Student: The target is a bacterial VOC family protein: MSIVLDHTIIPATDKVAAATFFAELMGLAVSAPSGPFVPVRVNDDLTFDFDDRGRVEPGHYAFRVDDDTFDAVLARLATWPAVEYGSGPEHGWDRRINHLAGGRGVYVHAPDGHSYELLTA

The starting design is a 67-residue minibinder: MELSFKETARLMKEAIRRGDYPEYWRLNYRFREQEARTDDPAERAEAKRLRRSVLREFLERLRAQAR

Predicted complex (target, then binder):
Amino acid sequence: MSIVLDHTIIPATDKVAAATFFAELMGLAVSAPSGPFVPVRVNDDLTFDFDDRGRVEPGHYAFRVDDDTFDAVLARLATWPAVEYGSGPEHGWDRRINHLAGGRGVYVHAPDGHSYELLTA
Amino acid sequence: MELSFKETARLMKEAIRRGDYPEYWRLNYRFREQEARTDDPAERAEAKRLRRSVLREFLERLRAQAR
């Protein structure tokens, strides 16, 4: 038996808008509302439940992805001059990727202030 | 004197419309900081409503870029 994170609540200003941004960035689908939440199924094990009832504290959410997923996300970011992204916190939102740990990485700035990090290693 | 939530939201929408995304993000950061310092329930509700409006316009711009 292993421990797997089944779901987590993501605070948002507008749960539909925030879920849509995340899903379009990651190449995922927004699910039908579930109680107070707008869910996005991240993978077979994990759901993000977007919730707009409270204050929004910016969070950091990191995802290990395969190279095909990383390529697809980076290609979408290239078509979105409105979206801030960058190589890491010490470099600001420089629209570059990093090569830490022998892989590739990128940080994406969500409008609610969250940082969505993708890494291949 | 700080700009009101209403004026900041107006300026953010104008920045989106003219494609000034650095200014949009600067104002976004400023709005979020001011919101974090605001405790009055009526003011918080207004700030949330205004932020929703701006965010929806941001997403409409994003989708237009992807076409």

How does it sit?

Tutor: Every structure and outcome here is predicted, with no measurements involved. In the binder's second helix, Trp25, Asn28 and Arg32 meet the target around Pro111. In its third, Phe58, Leu59 and Leu62 cover a largely nonpolar patch, while basic side chains pair with target Asp14, Glu24, Asp52 and Asp112.

Student: How do lysine 48 to arginine, leucine 59 to valine and arginine 63 to glutamate together change affinity?

Tutor: They probably lower it greatly. No reliable placement emerges, so contacts cannot say why, though Glu63 might repel target Glu24.

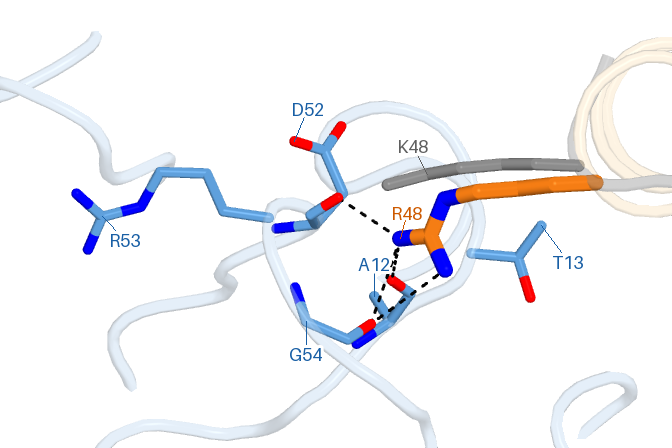
Lysine 48 (gray) to arginine (orange), with target residues including Thr13 and Asp52 in blue. The close-ups each come from a single predicted structure, whose polar contacts are dashed; the text follows the consensus of the predictions, so the two can differ.

Student: Predict the outcome of glutamate 35 to methionine, threonine 38 to glutamate and arginine 52 to lysine.

Tutor: Complex formation is predicted to be strongly disfavoured. Originally, Glu35 and Thr38 graze target Arg55, and Arg52 pairs with target Asp14 and Asp52. The mutant's placement is uncertain, leaving the cause open.

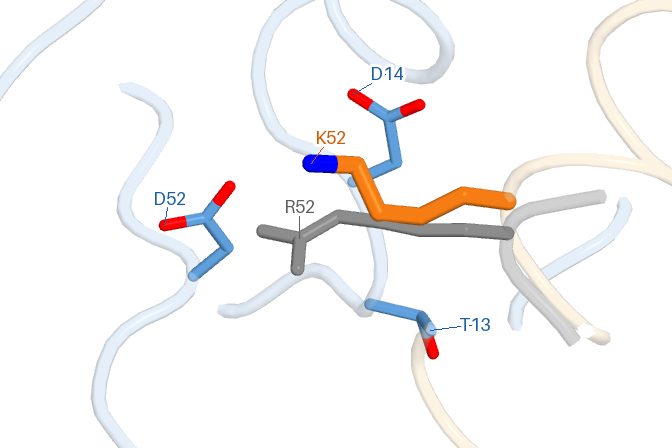
Arginine 52 to lysine, with target Asp14 and Asp52.

Student: Would the arginine 52 to serine mutant be expected to bind less well?

Tutor: No, better binding is predicted, making this the best design so far. Ser52 trades the salt bridges for a hydrogen bond to target Asp14. The smaller residue may let the helix settle, as Phe58 now reaches target Phe21 and Leu59 reaches target Thr20.

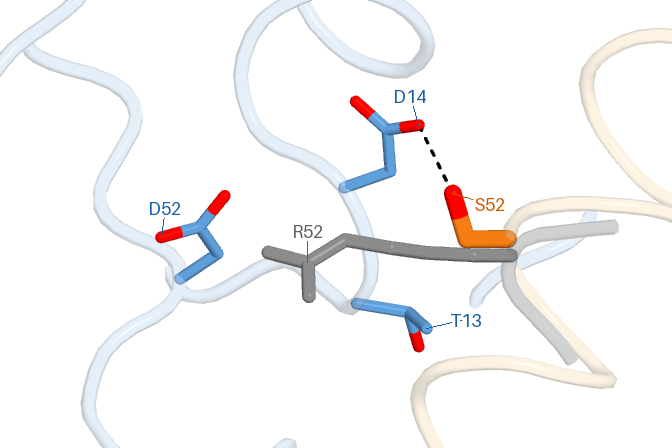
Arginine 52 to serine, with target Thr13, Asp14 and Asp52.

Student: How does serine 52 to tyrosine change affinity?

Tutor: It probably lowers it sharply. The binder has no dependable placement; perhaps the ring is too bulky where serine meets target Asp14.

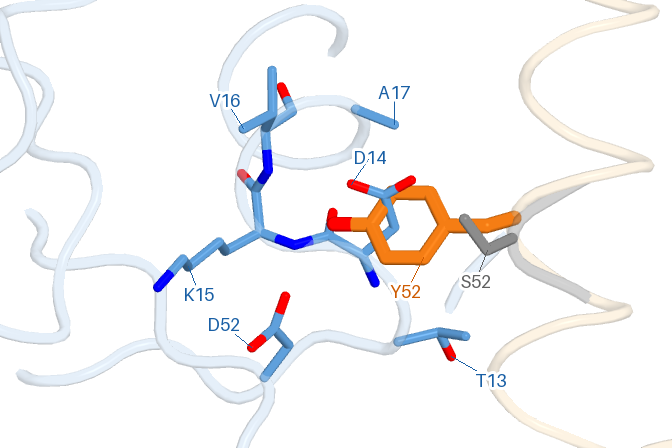
Serine 52 to tyrosine, overlaid on the earlier pose near target Thr13 and Asp14.

Student: What is predicted for arginine 63 to tyrosine?

Tutor: A much less favourable complex. Tyrosine lies against target Thr20 and Glu24 but loses the salt bridge to the latter, suggesting that packing cannot replace charge here.

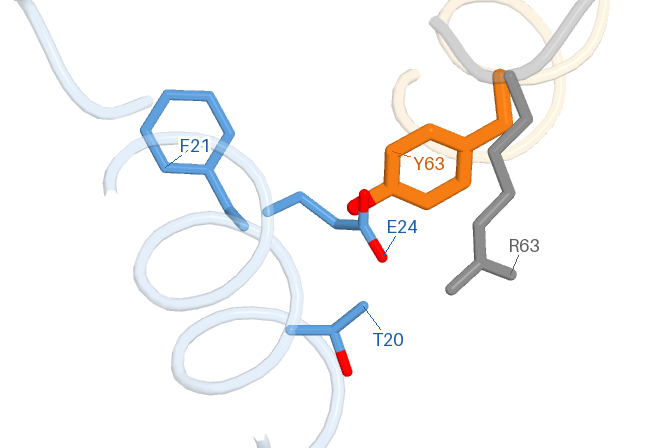
Arginine 63 to tyrosine, with target Thr20 and Glu24.

Student: Would leucine 62 to phenylalanine be expected to weaken binding?

Tutor: Yes, far weaker binding is predicted. The ring still touches target Phe21 and Trp80, but contact with Val83 and a backbone hydrogen bond to Trp80 disappear. Leucine's shape seems to fit better.

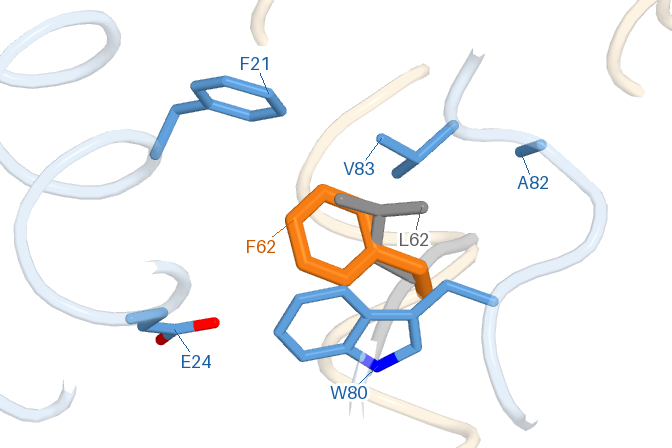
Leucine 62 to phenylalanine, with target Phe21, Trp80 and Val83.

Student: How do aspartate 39 to proline, lysine 48 to alanine and arginine 63 to leucine affect affinity?

Tutor: They probably reduce it greatly. Salt bridges to target Arg55, Asp52 and Glu24, respectively, all vanish, though this mutant cannot apportion the blame.

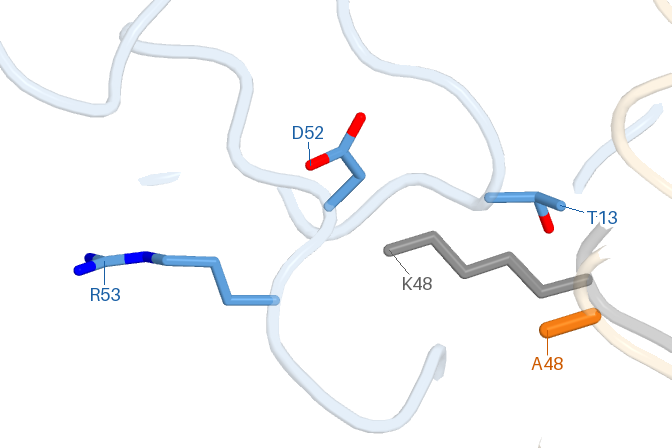
Lysine 48 to alanine, with target Thr13 and Asp52.

Student: Predict the outcome of lysine 48 to threonine alone.

Tutor: Complex formation is predicted to suffer heavily. Lysine lies along target Thr13 and engages both the backbone and the charge of target Asp52. Threonine only brushes Thr13, apparently lacking the reach and charge.

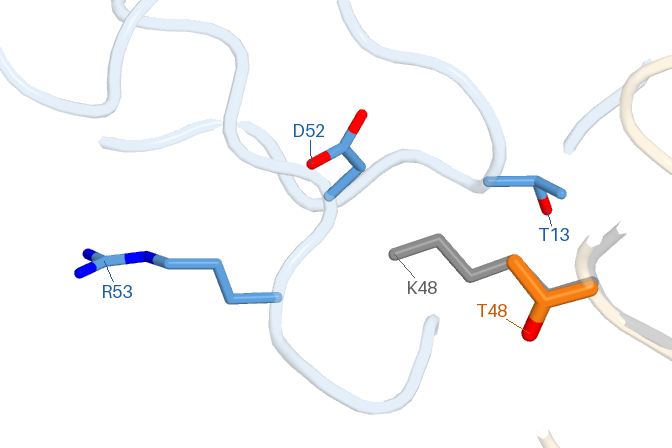
Lysine 48 to threonine, with target Thr13 and Asp52.

Student: Would the tryptophan 25 to asparagine mutant be expected to bind less well than the best design so far?

Tutor: Yes, weaker binding is expected. Asparagine keeps the hydrogen bond to target Ala82's backbone and still touches Glu84, but loses His109, Ala110 and Pro111. The broad ring's coverage probably matters.

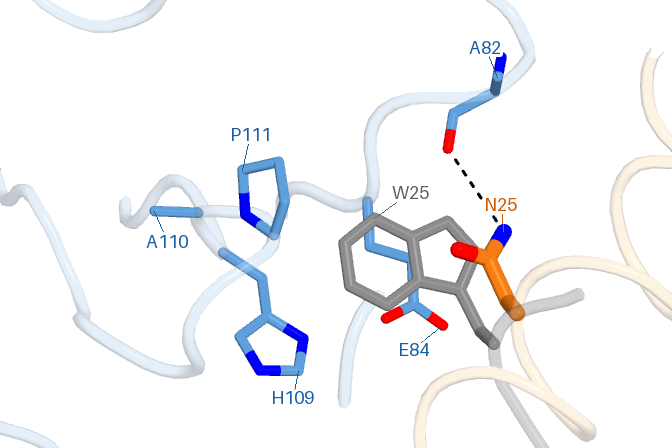
Tryptophan 25 to asparagine, with target Ala82, His109 and Pro111.

Student: How does arginine 32 to glutamine change affinity?

Tutor: It probably lowers it. Glutamine bonds to the backbone of target Asp112 instead of to His109. Binder Arg51 also loses its salt bridge to Asp112, so the disturbance may spread.

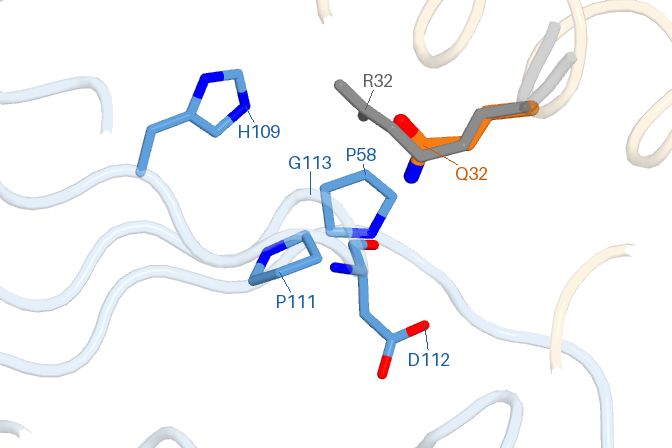
Arginine 32 to glutamine, with target His109 and Asp112.

Student: Predict the outcome of arginine 44 to tyrosine, phenylalanine 58 to tryptophan and glutamine 65 to aspartate.

Tutor: Complex formation is predicted to be favoured, and these join Ser52 in the best design so far. Tyr44 removes a positive charge beside target Arg55 and hydrogen-bonds to target Val56's backbone. Trp58 keeps phenylalanine's nonpolar contacts and, having a ring NH, also bonds to target Ala82's backbone. Asp65 retains target Pro81 but loses Trp80. Less repulsion and the new bonds plausibly help, but no substitution can be credited alone.

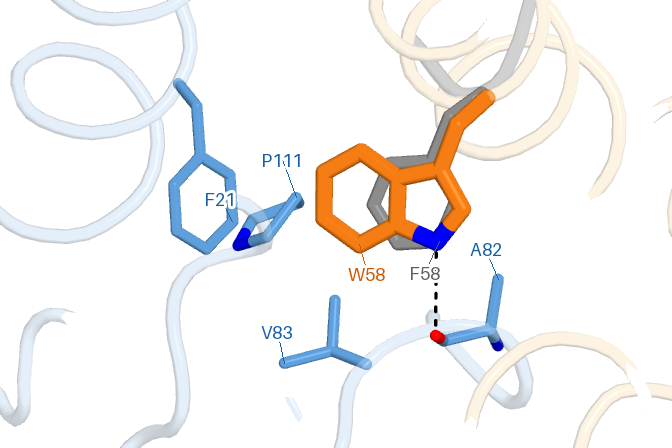
Phenylalanine 58 to tryptophan, with target Phe21, Ala82, Val83 and Pro111.

Student: Would methionine 1 to glycine be expected to weaken binding?

Tutor: No, comparable binding is predicted. Neither residue makes lasting contact with the target, and Met1 stays.

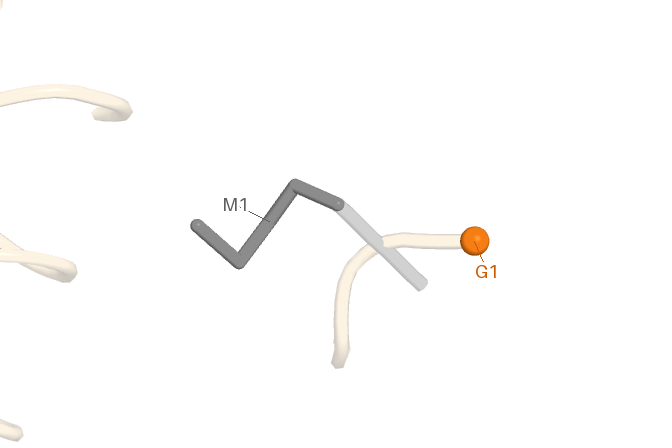
Methionine 1 to glycine, with the old binder overlaid on the new pose and no target residue nearby.

Student: How does serine 52 to asparagine change affinity?

Tutor: It probably lowers it. Hydrogen bonding moves from target Asp14 to Thr13, while binder Tyr44 and Lys48 lose bonds to the backbone of target Val56 and Gly54. Even modest extra bulk may shift the helix.

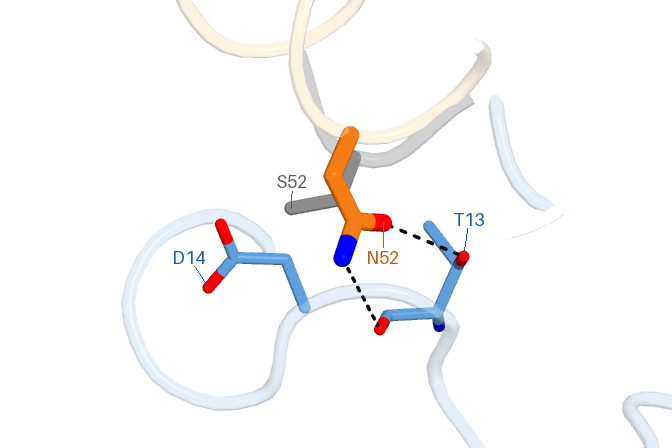
Serine 52 to asparagine, with target Thr13 and Asp14.

Student: What is predicted for arginine 51 to phenylalanine?

Tutor: Complex formation is predicted to be about unaffected, and Arg51 stays. The ring still rests on target Thr13, but loses hydrogen bonds to Thr13 and Pro111 and the salt bridge to Asp112. The contacts do not explain this tolerance.

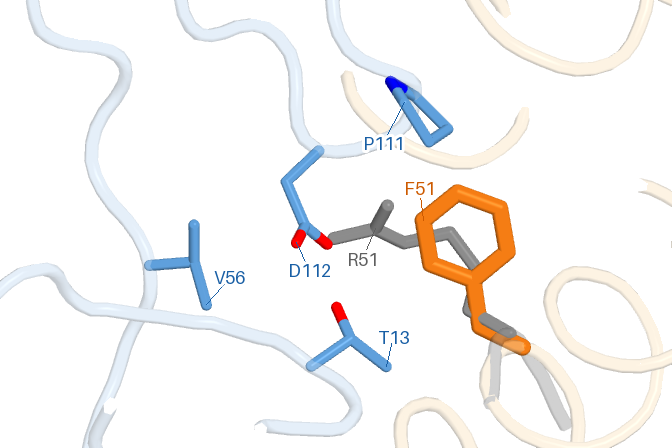
Arginine 51 to phenylalanine, with target Thr13 and Asp112.

Student: Would asparagine 28 to tyrosine, leucine 55 to alanine and aspartate 65 to threonine be expected to weaken binding?

Tutor: Yes, much weaker binding is predicted. Tyr28 gains contact with target His109 and Gly113, but binder Trp25 loses target Ala110 and Pro111. Ala55 gives up leucine's packing against target Ala17 and Pro111, and Thr65 only skims target Thr79 and Pro81. Crowding and lost packing could both contribute.

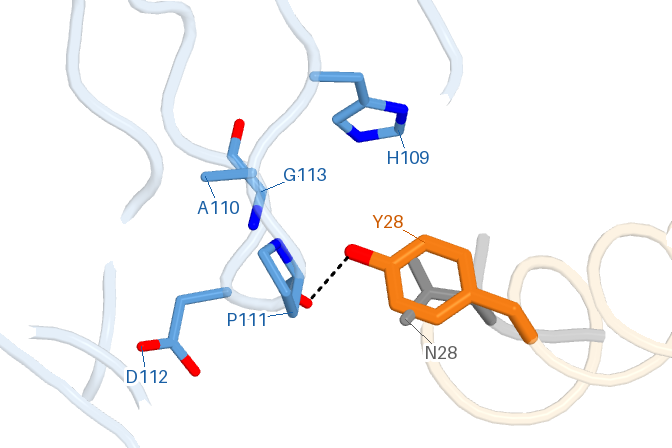
Asparagine 28 to tyrosine, with target His109, Pro111 and Gly113.

Student: How do arginine 51 to methionine, serine 52 to phenylalanine and leucine 62 to alanine affect affinity?

Tutor: They probably cut it steeply. Met51 and Phe52 touch target Thr13 but lack their predecessors' polar bonds. Ala62 seems too short to fill the space among target Phe21, Trp80 and Val83. Their separate costs are unknown.

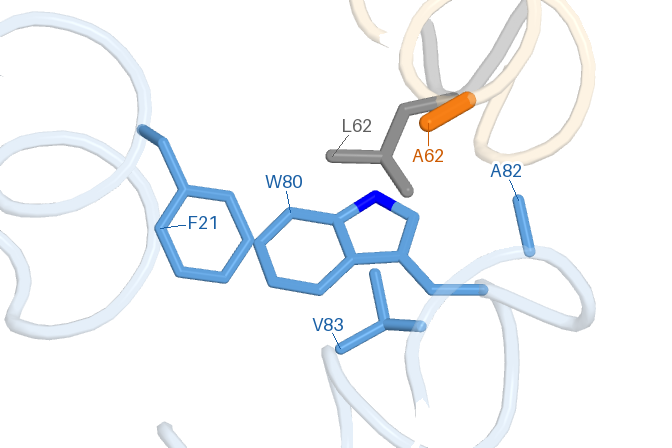
Leucine 62 to alanine, with target Phe21, Trp80 and Val83.

Student: Predict the outcome of methionine 1 to serine, glutamine 34 to arginine and leucine 55 to isoleucine.

Tutor: Little change in complex formation is predicted, and none is carried forward. The first two make no lasting target contact. Ile55 keeps target Pro111 and swaps Ala17 for Thr13, perhaps an even trade.

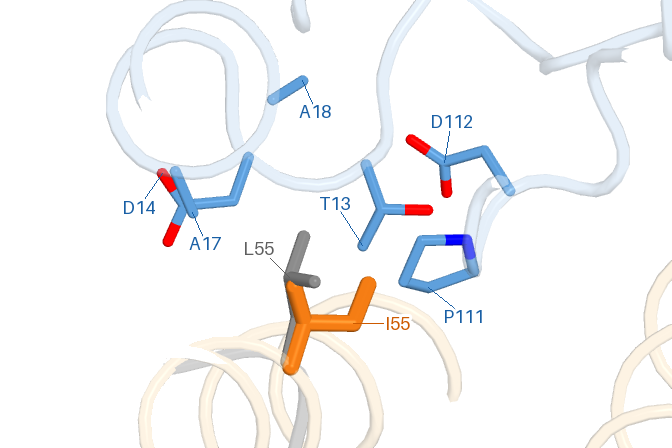
Leucine 55 to isoleucine, with target Thr13, Ala17 and Pro111.

Student: Would a mutant with asparagine 28 to serine, leucine 62 to methionine and aspartate 65 to glutamine be expected to bind less well?

Tutor: Yes, weaker binding is expected. Met62 keeps leucine's partners and Gln65 adds target Trp80 and Ala82, but Ser28 loses the bond to target Pro111's backbone. That loss is a plausible cause, though not isolated.

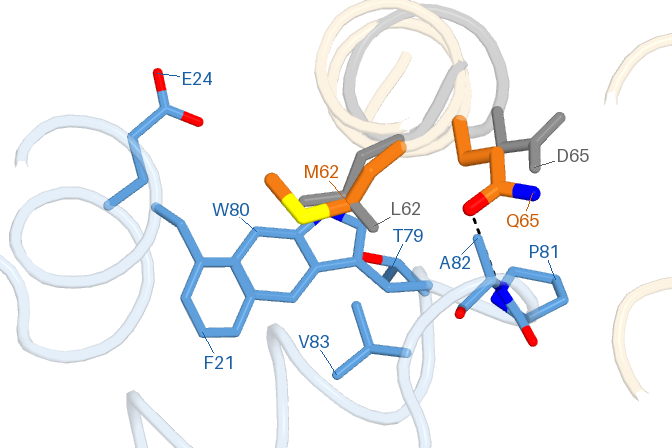
Leucine 62 to methionine and aspartate 65 to glutamine, with target Phe21, Trp80 and Pro81.

Student: How do tyrosine 21 to tryptophan, arginine 51 to tyrosine and aspartate 65 to glutamate change affinity?

Tutor: They probably lower it. Trp21 and Glu65 keep the same partners around target Pro81. Tyr51 loses arginine's polar bonds, but so does the tolerated phenylalanine, so it may matter more that binder Trp25 and Asn28 let go of target Pro111.

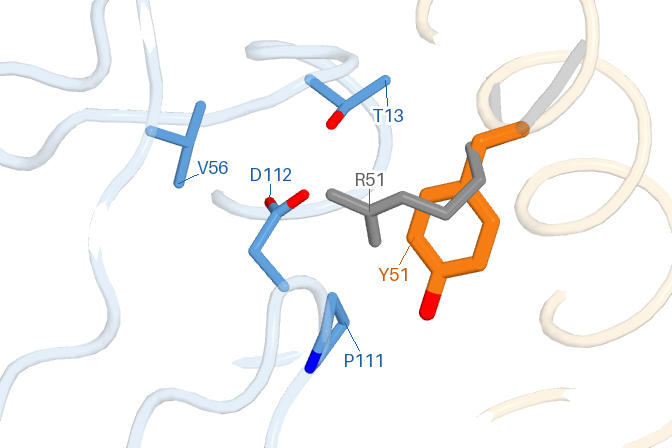
Arginine 51 to tyrosine, with target Thr13, Pro111 and Asp112.

Student: Which design is best overall?

Tutor: The one carrying Tyr44, Ser52, Trp58 and Asp65: MELSFKETARLMKEAIRRGDYPEYWRLNYRFREQEARTDDPAEYAEAKRLRSSVLREWLERLRADAR

It is predicted to bind far better than the start, with a confidently modelled interface.

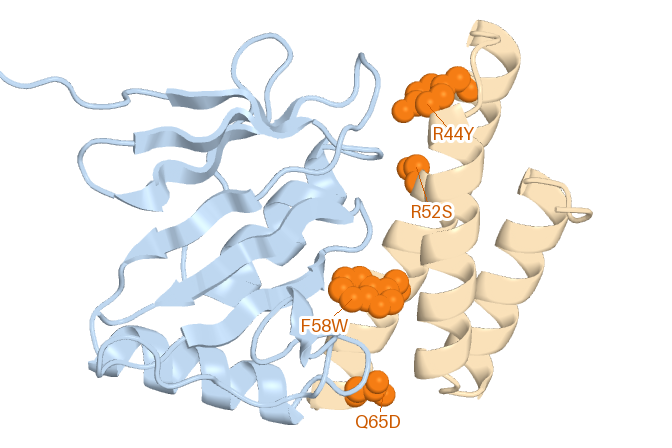
The final complex, target pale blue and binder pale orange, with substituted side chains as orange spheres.

Student: What does this target want from a binder?

Tutor: The predictions favour a nonpolar core of binder Trp25 and Trp58, leucine or isoleucine at 55, and leucines at 59 and 62, covering target Phe21, Trp80, Val83 and Pro111. Around it, they favour long basic side chains, with Arg32 reaching target His109, Lys48 the backbone around target Asp52, and Arg63 target Glu24. Asn28 supplies a hydrogen bond to target Pro111, and a small polar serine at 52 suits target Asp14. Uncharged Tyr44 appears to suit target Arg55, although it, Trp58 and Asp65 are supported only as a group.

They argue against enlarging Ser52, putting phenylalanine at 62, shrinking Trp25, or removing the positive side chains at 32, 48 and 63.